# A nanobody against an Ancylobacter ribbon-helix-helix protein

The surface covered by this nanobody consisted of two helical stretches and part of the loop between them, on a ribbon-helix-helix domain-containing protein from Ancylobacter. It was a mixed surface, with aliphatic side chains and a tyrosine lying among charged and amide groups.

Target sequence: MAKSINKHSIMVGERKTSISLEPEFFGAIKDIARRERMPLGALAQEIDANRNSGTNLSAAIRLYVLADLQRRLEV

Starting nanobody sequence: EVQLVESGGGVVQPGRSLRLSCAASGFTIKNYGMSWVRQAPGKGLEWIGDINIFGKTNYNPSLKSLVTISRDDSTNTLYLQMNSLRAEDTAIYYCAKGRGFSSTLLDLWGKGTLVTVSS

All structures and outcomes here were predicted by computation, and none was tested experimentally. Numbering is sequential along each chain and follows no antibody scheme.

At the start, the binder's CDR1 loop lay against target Ala67, Gln70, Arg71 and Glu74. CDR2 set Phe54 among target Ile47, Asn50, Arg51, Ala60, Leu63 and Tyr64, and CDR3 placed Phe101 alongside. Each design was compared with the baseline, meaning the best design up to that point.

## 1. Isoleucine 53 to glutamate

The takeaway for isoleucine 53 to glutamate was that predicted binding deteriorated sharply. This CDR2 isoleucine had rested against target Tyr64, whereas the variant could not be placed reliably on the target. A carboxylate is costly to strip of water, and probably made a poor substitute for hydrocarbon beside that ring.

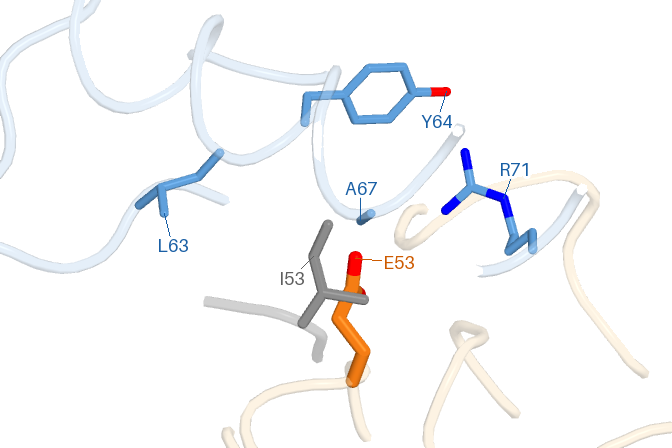
Binder isoleucine 53 to glutamate, with the old side chain in gray, the new one in orange, and target Leu63, Tyr64, Ala67 and Arg71 in blue. Each close-up shows one of several predicted models, with close polar atoms joined by dashes; a bond that most other predictions lack is treated as absent in the text.

## 2. Tyrosine 32 to phenylalanine

After tyrosine 32 to phenylalanine, the binder showed a loss in predicted affinity relative to the baseline. In CDR1, Tyr32 had lain against target Arg71 and hydrogen-bonded to Glu74. The variant's position on the target was uncertain, but phenylalanine lacks only the hydroxyl, which suggested that the bond to Glu74 mattered.

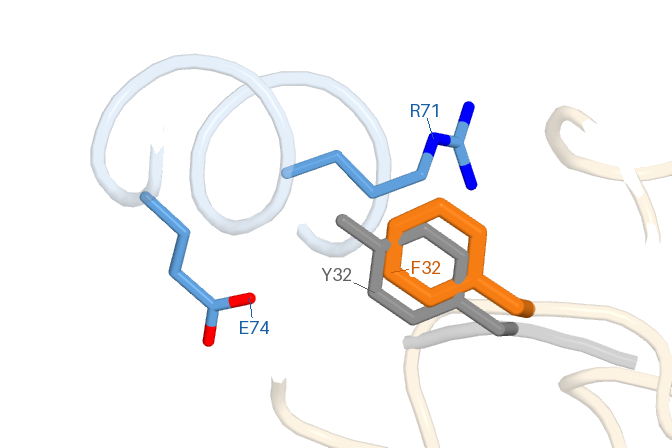
Binder tyrosine 32 to phenylalanine, with target Arg71 and Glu74.

## 3. Phenylalanine 101 to tyrosine

Modelled binding by the phenylalanine 101 to tyrosine variant resembled that of the baseline. The CDR3 phenylalanine had touched target Glu46, Asn50 and Tyr64. Tyrosine stayed against Glu46 and Tyr64 and added a hydrogen bond to Glu46, but gave up Asn50. The trade appeared to be even, and the change was not kept.

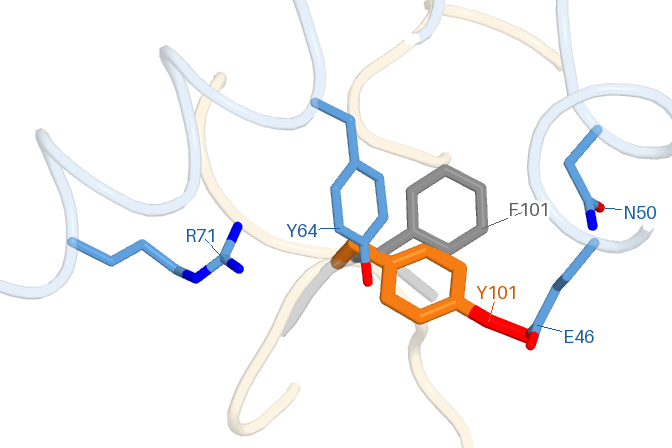
Binder phenylalanine 101 to tyrosine, with target Glu46, Asn50, Tyr64 and Arg71.

## 4. Tyrosine 32 to valine

Following tyrosine 32 to valine, the target was predicted to be bound less well than by the baseline. No dependable arrangement of the complex emerged. Valine is short and has no hydroxyl, so it could not reproduce the tyrosine's hydrogen bond to target Glu74, and it presumably offered less surface to Arg71.

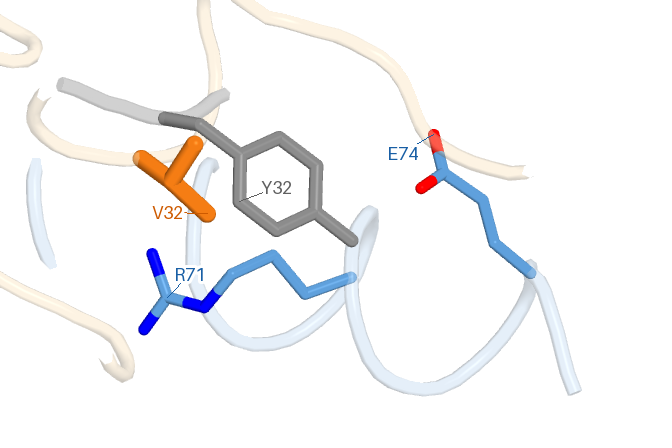
Binder tyrosine 32 to valine, with target Arg71 and Glu74.

## 5. Threonine 28 to tyrosine

With threonine 28 to tyrosine, the binder was expected to hold the target much as before. This CDR1 threonine had hydrogen-bonded to target Glu74 through both backbone and side chain. Tyrosine kept the backbone bond and replaced the other with packing. Nearby, binder Asn31 gained a hydrogen bond to the same glutamate and Tyr32 settled against it, perhaps compensating. The starting design remained the baseline.

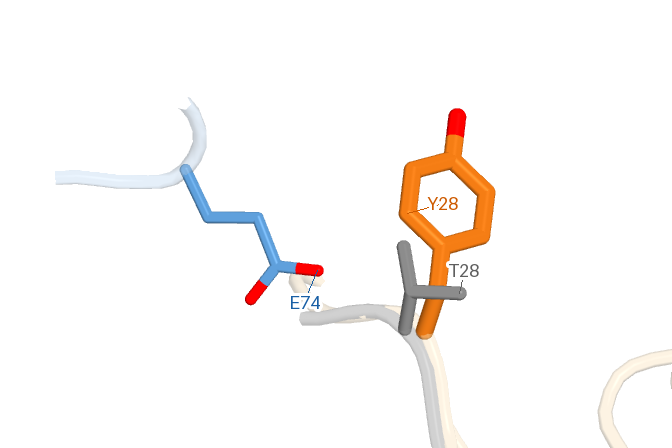
Binder threonine 28 to tyrosine, with target Glu74.

## 6. Asparagine 31 to tryptophan

Binding after asparagine 31 to tryptophan was predicted to improve. In CDR1, the asparagine had contacted target Ala67, Gln70 and Arg71, with a hydrogen bond to Gln70. Tryptophan lost that bond and the packing against Arg71, but kept the backbone bond to Arg71 and lay across Leu66, Ala67 and Gln70. Covering this nonpolar part of the helix with a broad indole probably outweighed the losses. This design became the baseline.

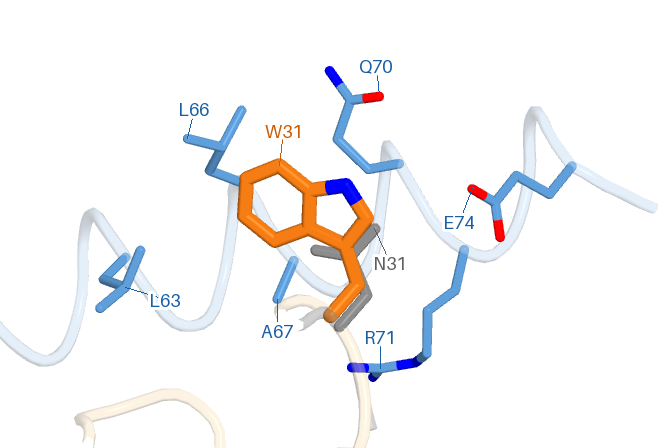
Binder asparagine 31 to tryptophan, with target residues including Leu66, Ala67, Gln70 and Arg71.

## 7. Tryptophan 31 to leucine

For tryptophan 31 to leucine, the upshot was that computed binding deteriorated. Leucine touched target Ala67, Gln70 and Arg71 and preserved the backbone bond, but did not reach Leu66. Binder Tyr32 also lost its hydrogen bond to target Glu74. Hydrophobicity alone seemed insufficient without the indole's reach, and Trp31 stayed.

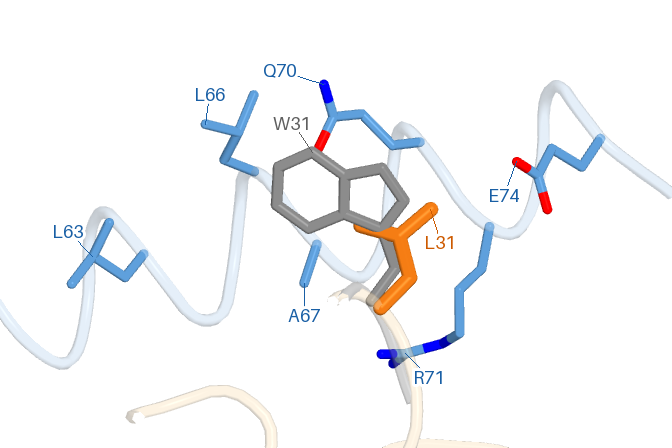
Binder tryptophan 31 to leucine, with target residues including Leu66, Ala67, Gln70, Arg71 and Glu74.

## 8. Phenylalanine 27 to arginine

After phenylalanine 27 to arginine, the binder gained predicted affinity over the baseline. The CDR1 phenylalanine had only grazed target Glu74, whereas arginine lay against it. A positive charge beside that carboxylate plausibly helped, although no salt bridge was evident. Binder Phe54 lost its contact with target Tyr64. Arg27 joined Trp31 in the new baseline.

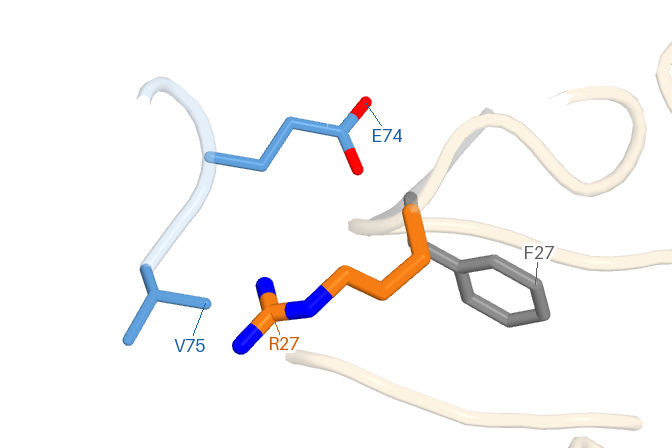
Binder phenylalanine 27 to arginine, with target Glu74 and Val75.

## 9. Glycine 55 to glutamine

Predicted binding by the glycine 55 to glutamine variant trailed far behind that of the baseline. Both residues made only glancing contact with target Asn52. Elsewhere in CDR2, Phe54 regained target Tyr64 while Ile53 lost it. These shifts hardly explained so large a loss. Glycine may have allowed a backbone conformation that other residues adopt only with strain.

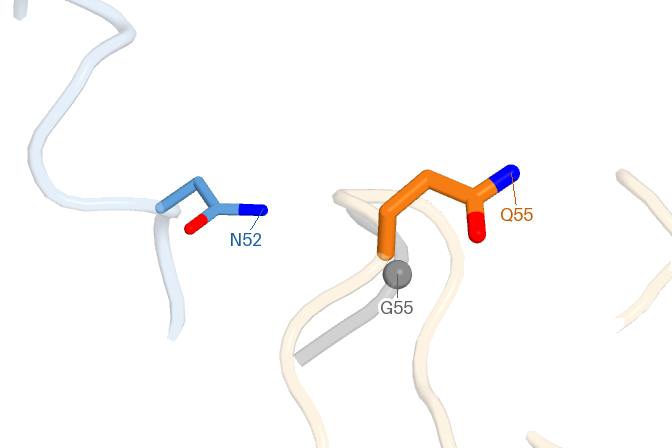
Binder glycine 55 to glutamine, with target Asn52.

## 10. Glycine 55 to lysine

Following glycine 55 to lysine, the target was expected to be bound far more weakly than by the baseline. Glycine had just brushed target Asn52, and the lysine variant gave no trustworthy placement to inspect. A similar penalty for neutral and charged side chains pointed toward loop geometry as the cause.

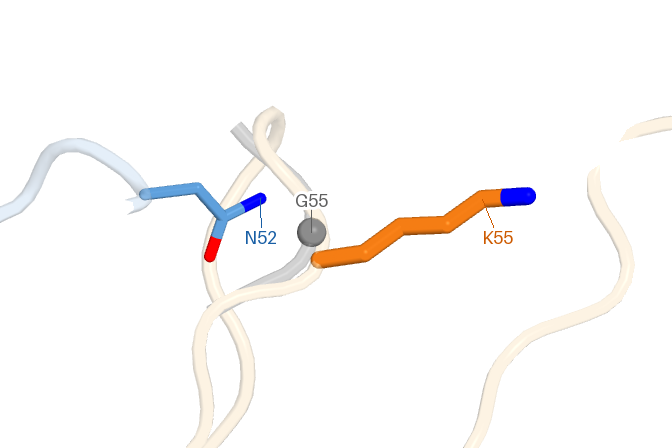
Binder glycine 55 to lysine, with target Asn52.

## 11. Asparagine 52 to tyrosine

With its own asparagine 52 changed to tyrosine, the binder was predicted to bind far less avidly. This CDR2 asparagine had hydrogen-bonded to the backbone of target Asn50, a residue that tyrosine merely leaned against. Binder Phe54 lost contact with target Asn50 and Arg51, and binder Phe101 also lost Asn50, suggesting that the bulky ring disturbed its neighbours. A new hydrogen bond from binder Asn58 to target Asn50, and the return of Phe54 to target Tyr64, evidently did not compensate.

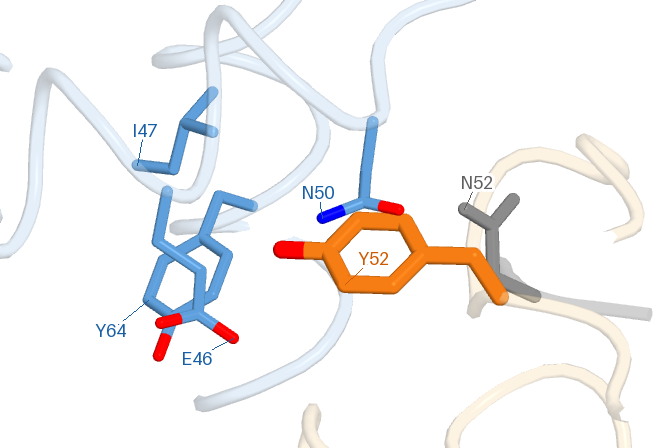
Binder asparagine 52 to tyrosine, with target Glu46, Ile47, Asn50 and Tyr64.

## 12. Phenylalanine 101 to threonine

Binding after phenylalanine 101 to threonine was, as modelled, essentially unchanged. Threonine kept the contact with target Tyr64 but dropped those with Glu46 and Asn50. The ring's additional contacts therefore seemed to contribute little on balance. The baseline retained Phe101.

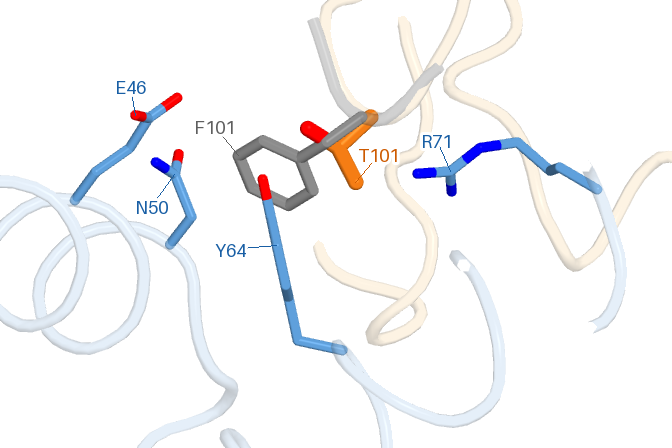
Binder phenylalanine 101 to threonine, with target Glu46, Asn50, Tyr64 and Arg71.

## 13. Asparagine 52 to serine

The takeaway for binder asparagine 52 to serine was weaker predicted binding. Serine still hydrogen-bonded to the backbone of target Asn50, and binder Phe54 regained target Tyr64, so the contacts did not account for the loss. Asparagine may have had the best length and geometry for this bond.

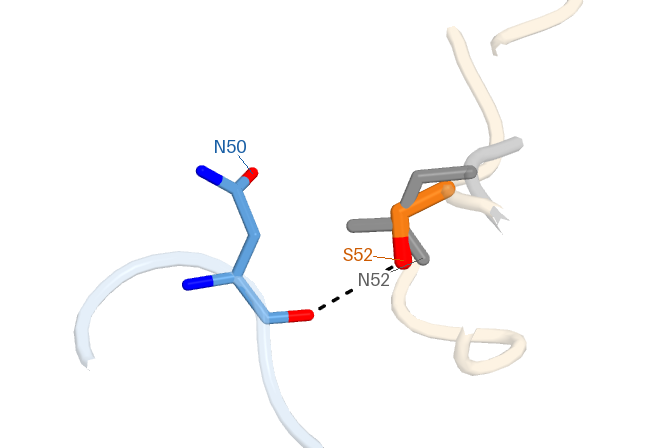
Binder asparagine 52 to serine, with target Asn50.

## 14. Threonine 28 to serine

After threonine 28 to serine, the binder showed a large loss in computed affinity against the baseline. The backbone and side-chain hydrogen bonds to target Glu74 survived, leaving no explanation in the contacts. Since tyrosine had been tolerated in the starting design, some bulk beyond serine's may have helped to support CDR1.

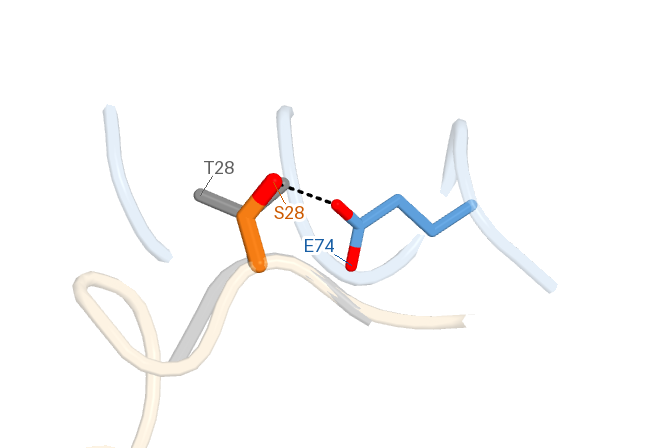
Binder threonine 28 to serine, with target Glu74.

## 15. Phenylalanine 101 to tyrosine

Predicted binding by the phenylalanine 101 to tyrosine variant, now made alongside Arg27 and Trp31, was close to that of the baseline. Tyrosine preserved the packing against target Glu46, Asn50 and Tyr64 and added hydrogen bonds to Glu46 and Asn50, while binder Phe54 regained target Tyr64. The new bonds may only have repaid the cost of taking those polar groups out of water. The change was not carried forward.

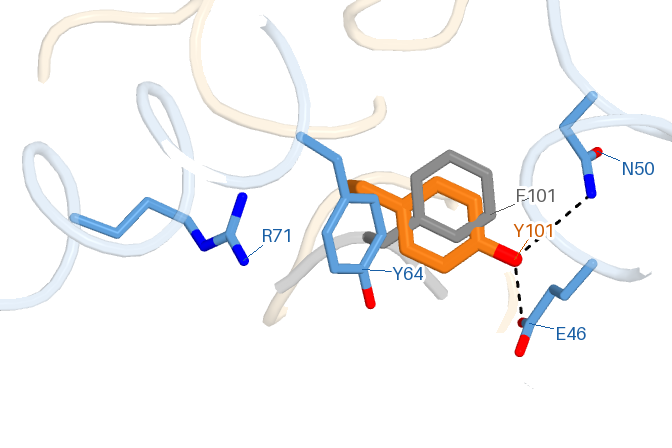
Binder phenylalanine 101 to tyrosine, with target Glu46, Asn50, Tyr64 and Arg71.

## 16. Isoleucine 53 to threonine

Following isoleucine 53 to threonine, the target was predicted to be held much less well than by the baseline. Isoleucine had nestled against target Tyr64 and Ala67, and the variant could not be positioned with any certainty. Threonine keeps the branched shape but is smaller and more polar. Together with the glutamate result, this suggested a need for nonpolar bulk.

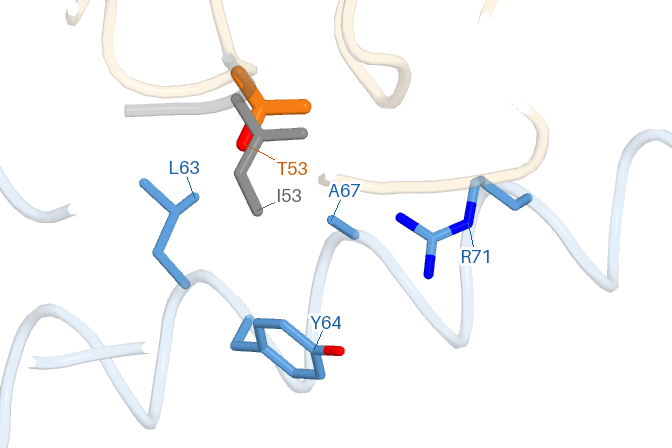
Binder isoleucine 53 to threonine, superimposed on the earlier design's pose, with target Leu63, Tyr64, Ala67 and Arg71.

## 17. Serine 102 to asparagine

With serine 102 to asparagine, the binder was expected to bind the target more avidly. The CDR3 serine had made no consistent target contact, and asparagine only skimmed target Glu46. Meanwhile, binder Phe54 recovered target Tyr64 as binder Ile53 lost it. That exchange had also accompanied the unfavorable glutamine at position 55, so the contacts offered no clear reason for the gain. Asn102 was kept.

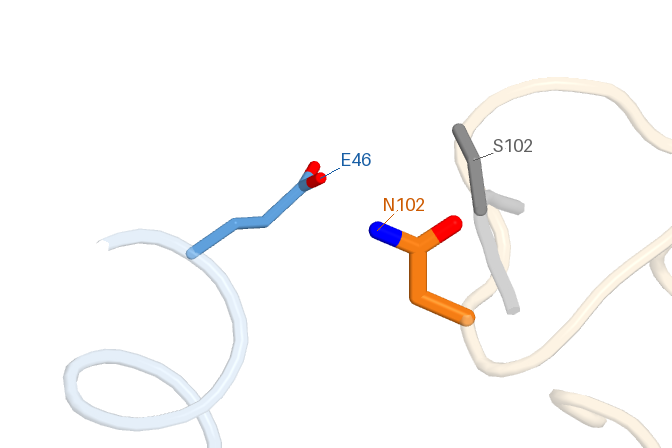
Binder serine 102 to asparagine, with target Glu46.

## What this target wants from a binder

The best of the series was design 17, which combined phenylalanine 27 to arginine, asparagine 31 to tryptophan and serine 102 to asparagine. Its predicted binding was far better than that of the start, and its interface was modelled with confidence.

Final nanobody sequence: EVQLVESGGGVVQPGRSLRLSCAASGRTIKWYGMSWVRQAPGKGLEWIGDINIFGKTNYNPSLKSLVTISRDDSTNTLYLQMNSLRAEDTAIYYCAKGRGFNSTLLDLWGKGTLVTVSS

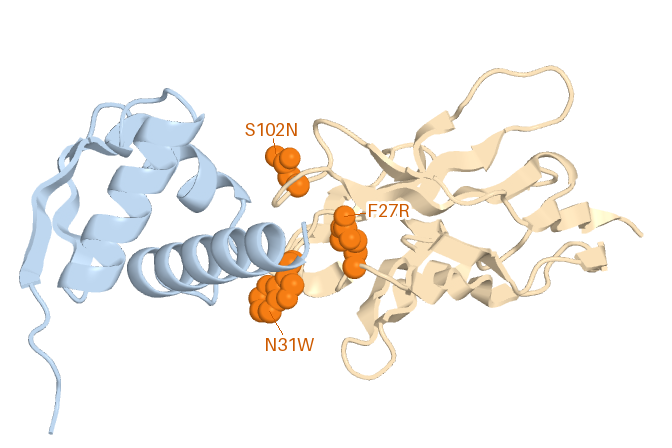
The whole final complex, with the target in pale blue, the binder in pale orange and the side chains that differ from the start as orange spheres.

In CDR1, the predictions favored a large aromatic at position 31 to cover target Leu66, Ala67 and Gln70. Around target Glu74, they favored arginine at binder position 27, threonine at 28 and a hydrogen-bonding tyrosine at 32. Tyrosine was tolerated at 28, whereas serine there, leucine at 31 and loss of the hydroxyl at 32 were changes to avoid.

In CDR2, the aromatic Phe54 made the broadest contact with the target, although it was never varied. Around it, the predictions favored asparagine at 52 to bond to the target backbone, a nonpolar isoleucine at 53 and glycine at 55. They weighed heavily against a bulky ring at 52, polar residues at 53 and long side chains at 55.

In CDR3, position 101 accepted phenylalanine, tyrosine or threonine about equally, and extra hydrogen bonds there brought no predicted benefit. At 102, the predictions favored asparagine over serine, even though it scarcely reached the target.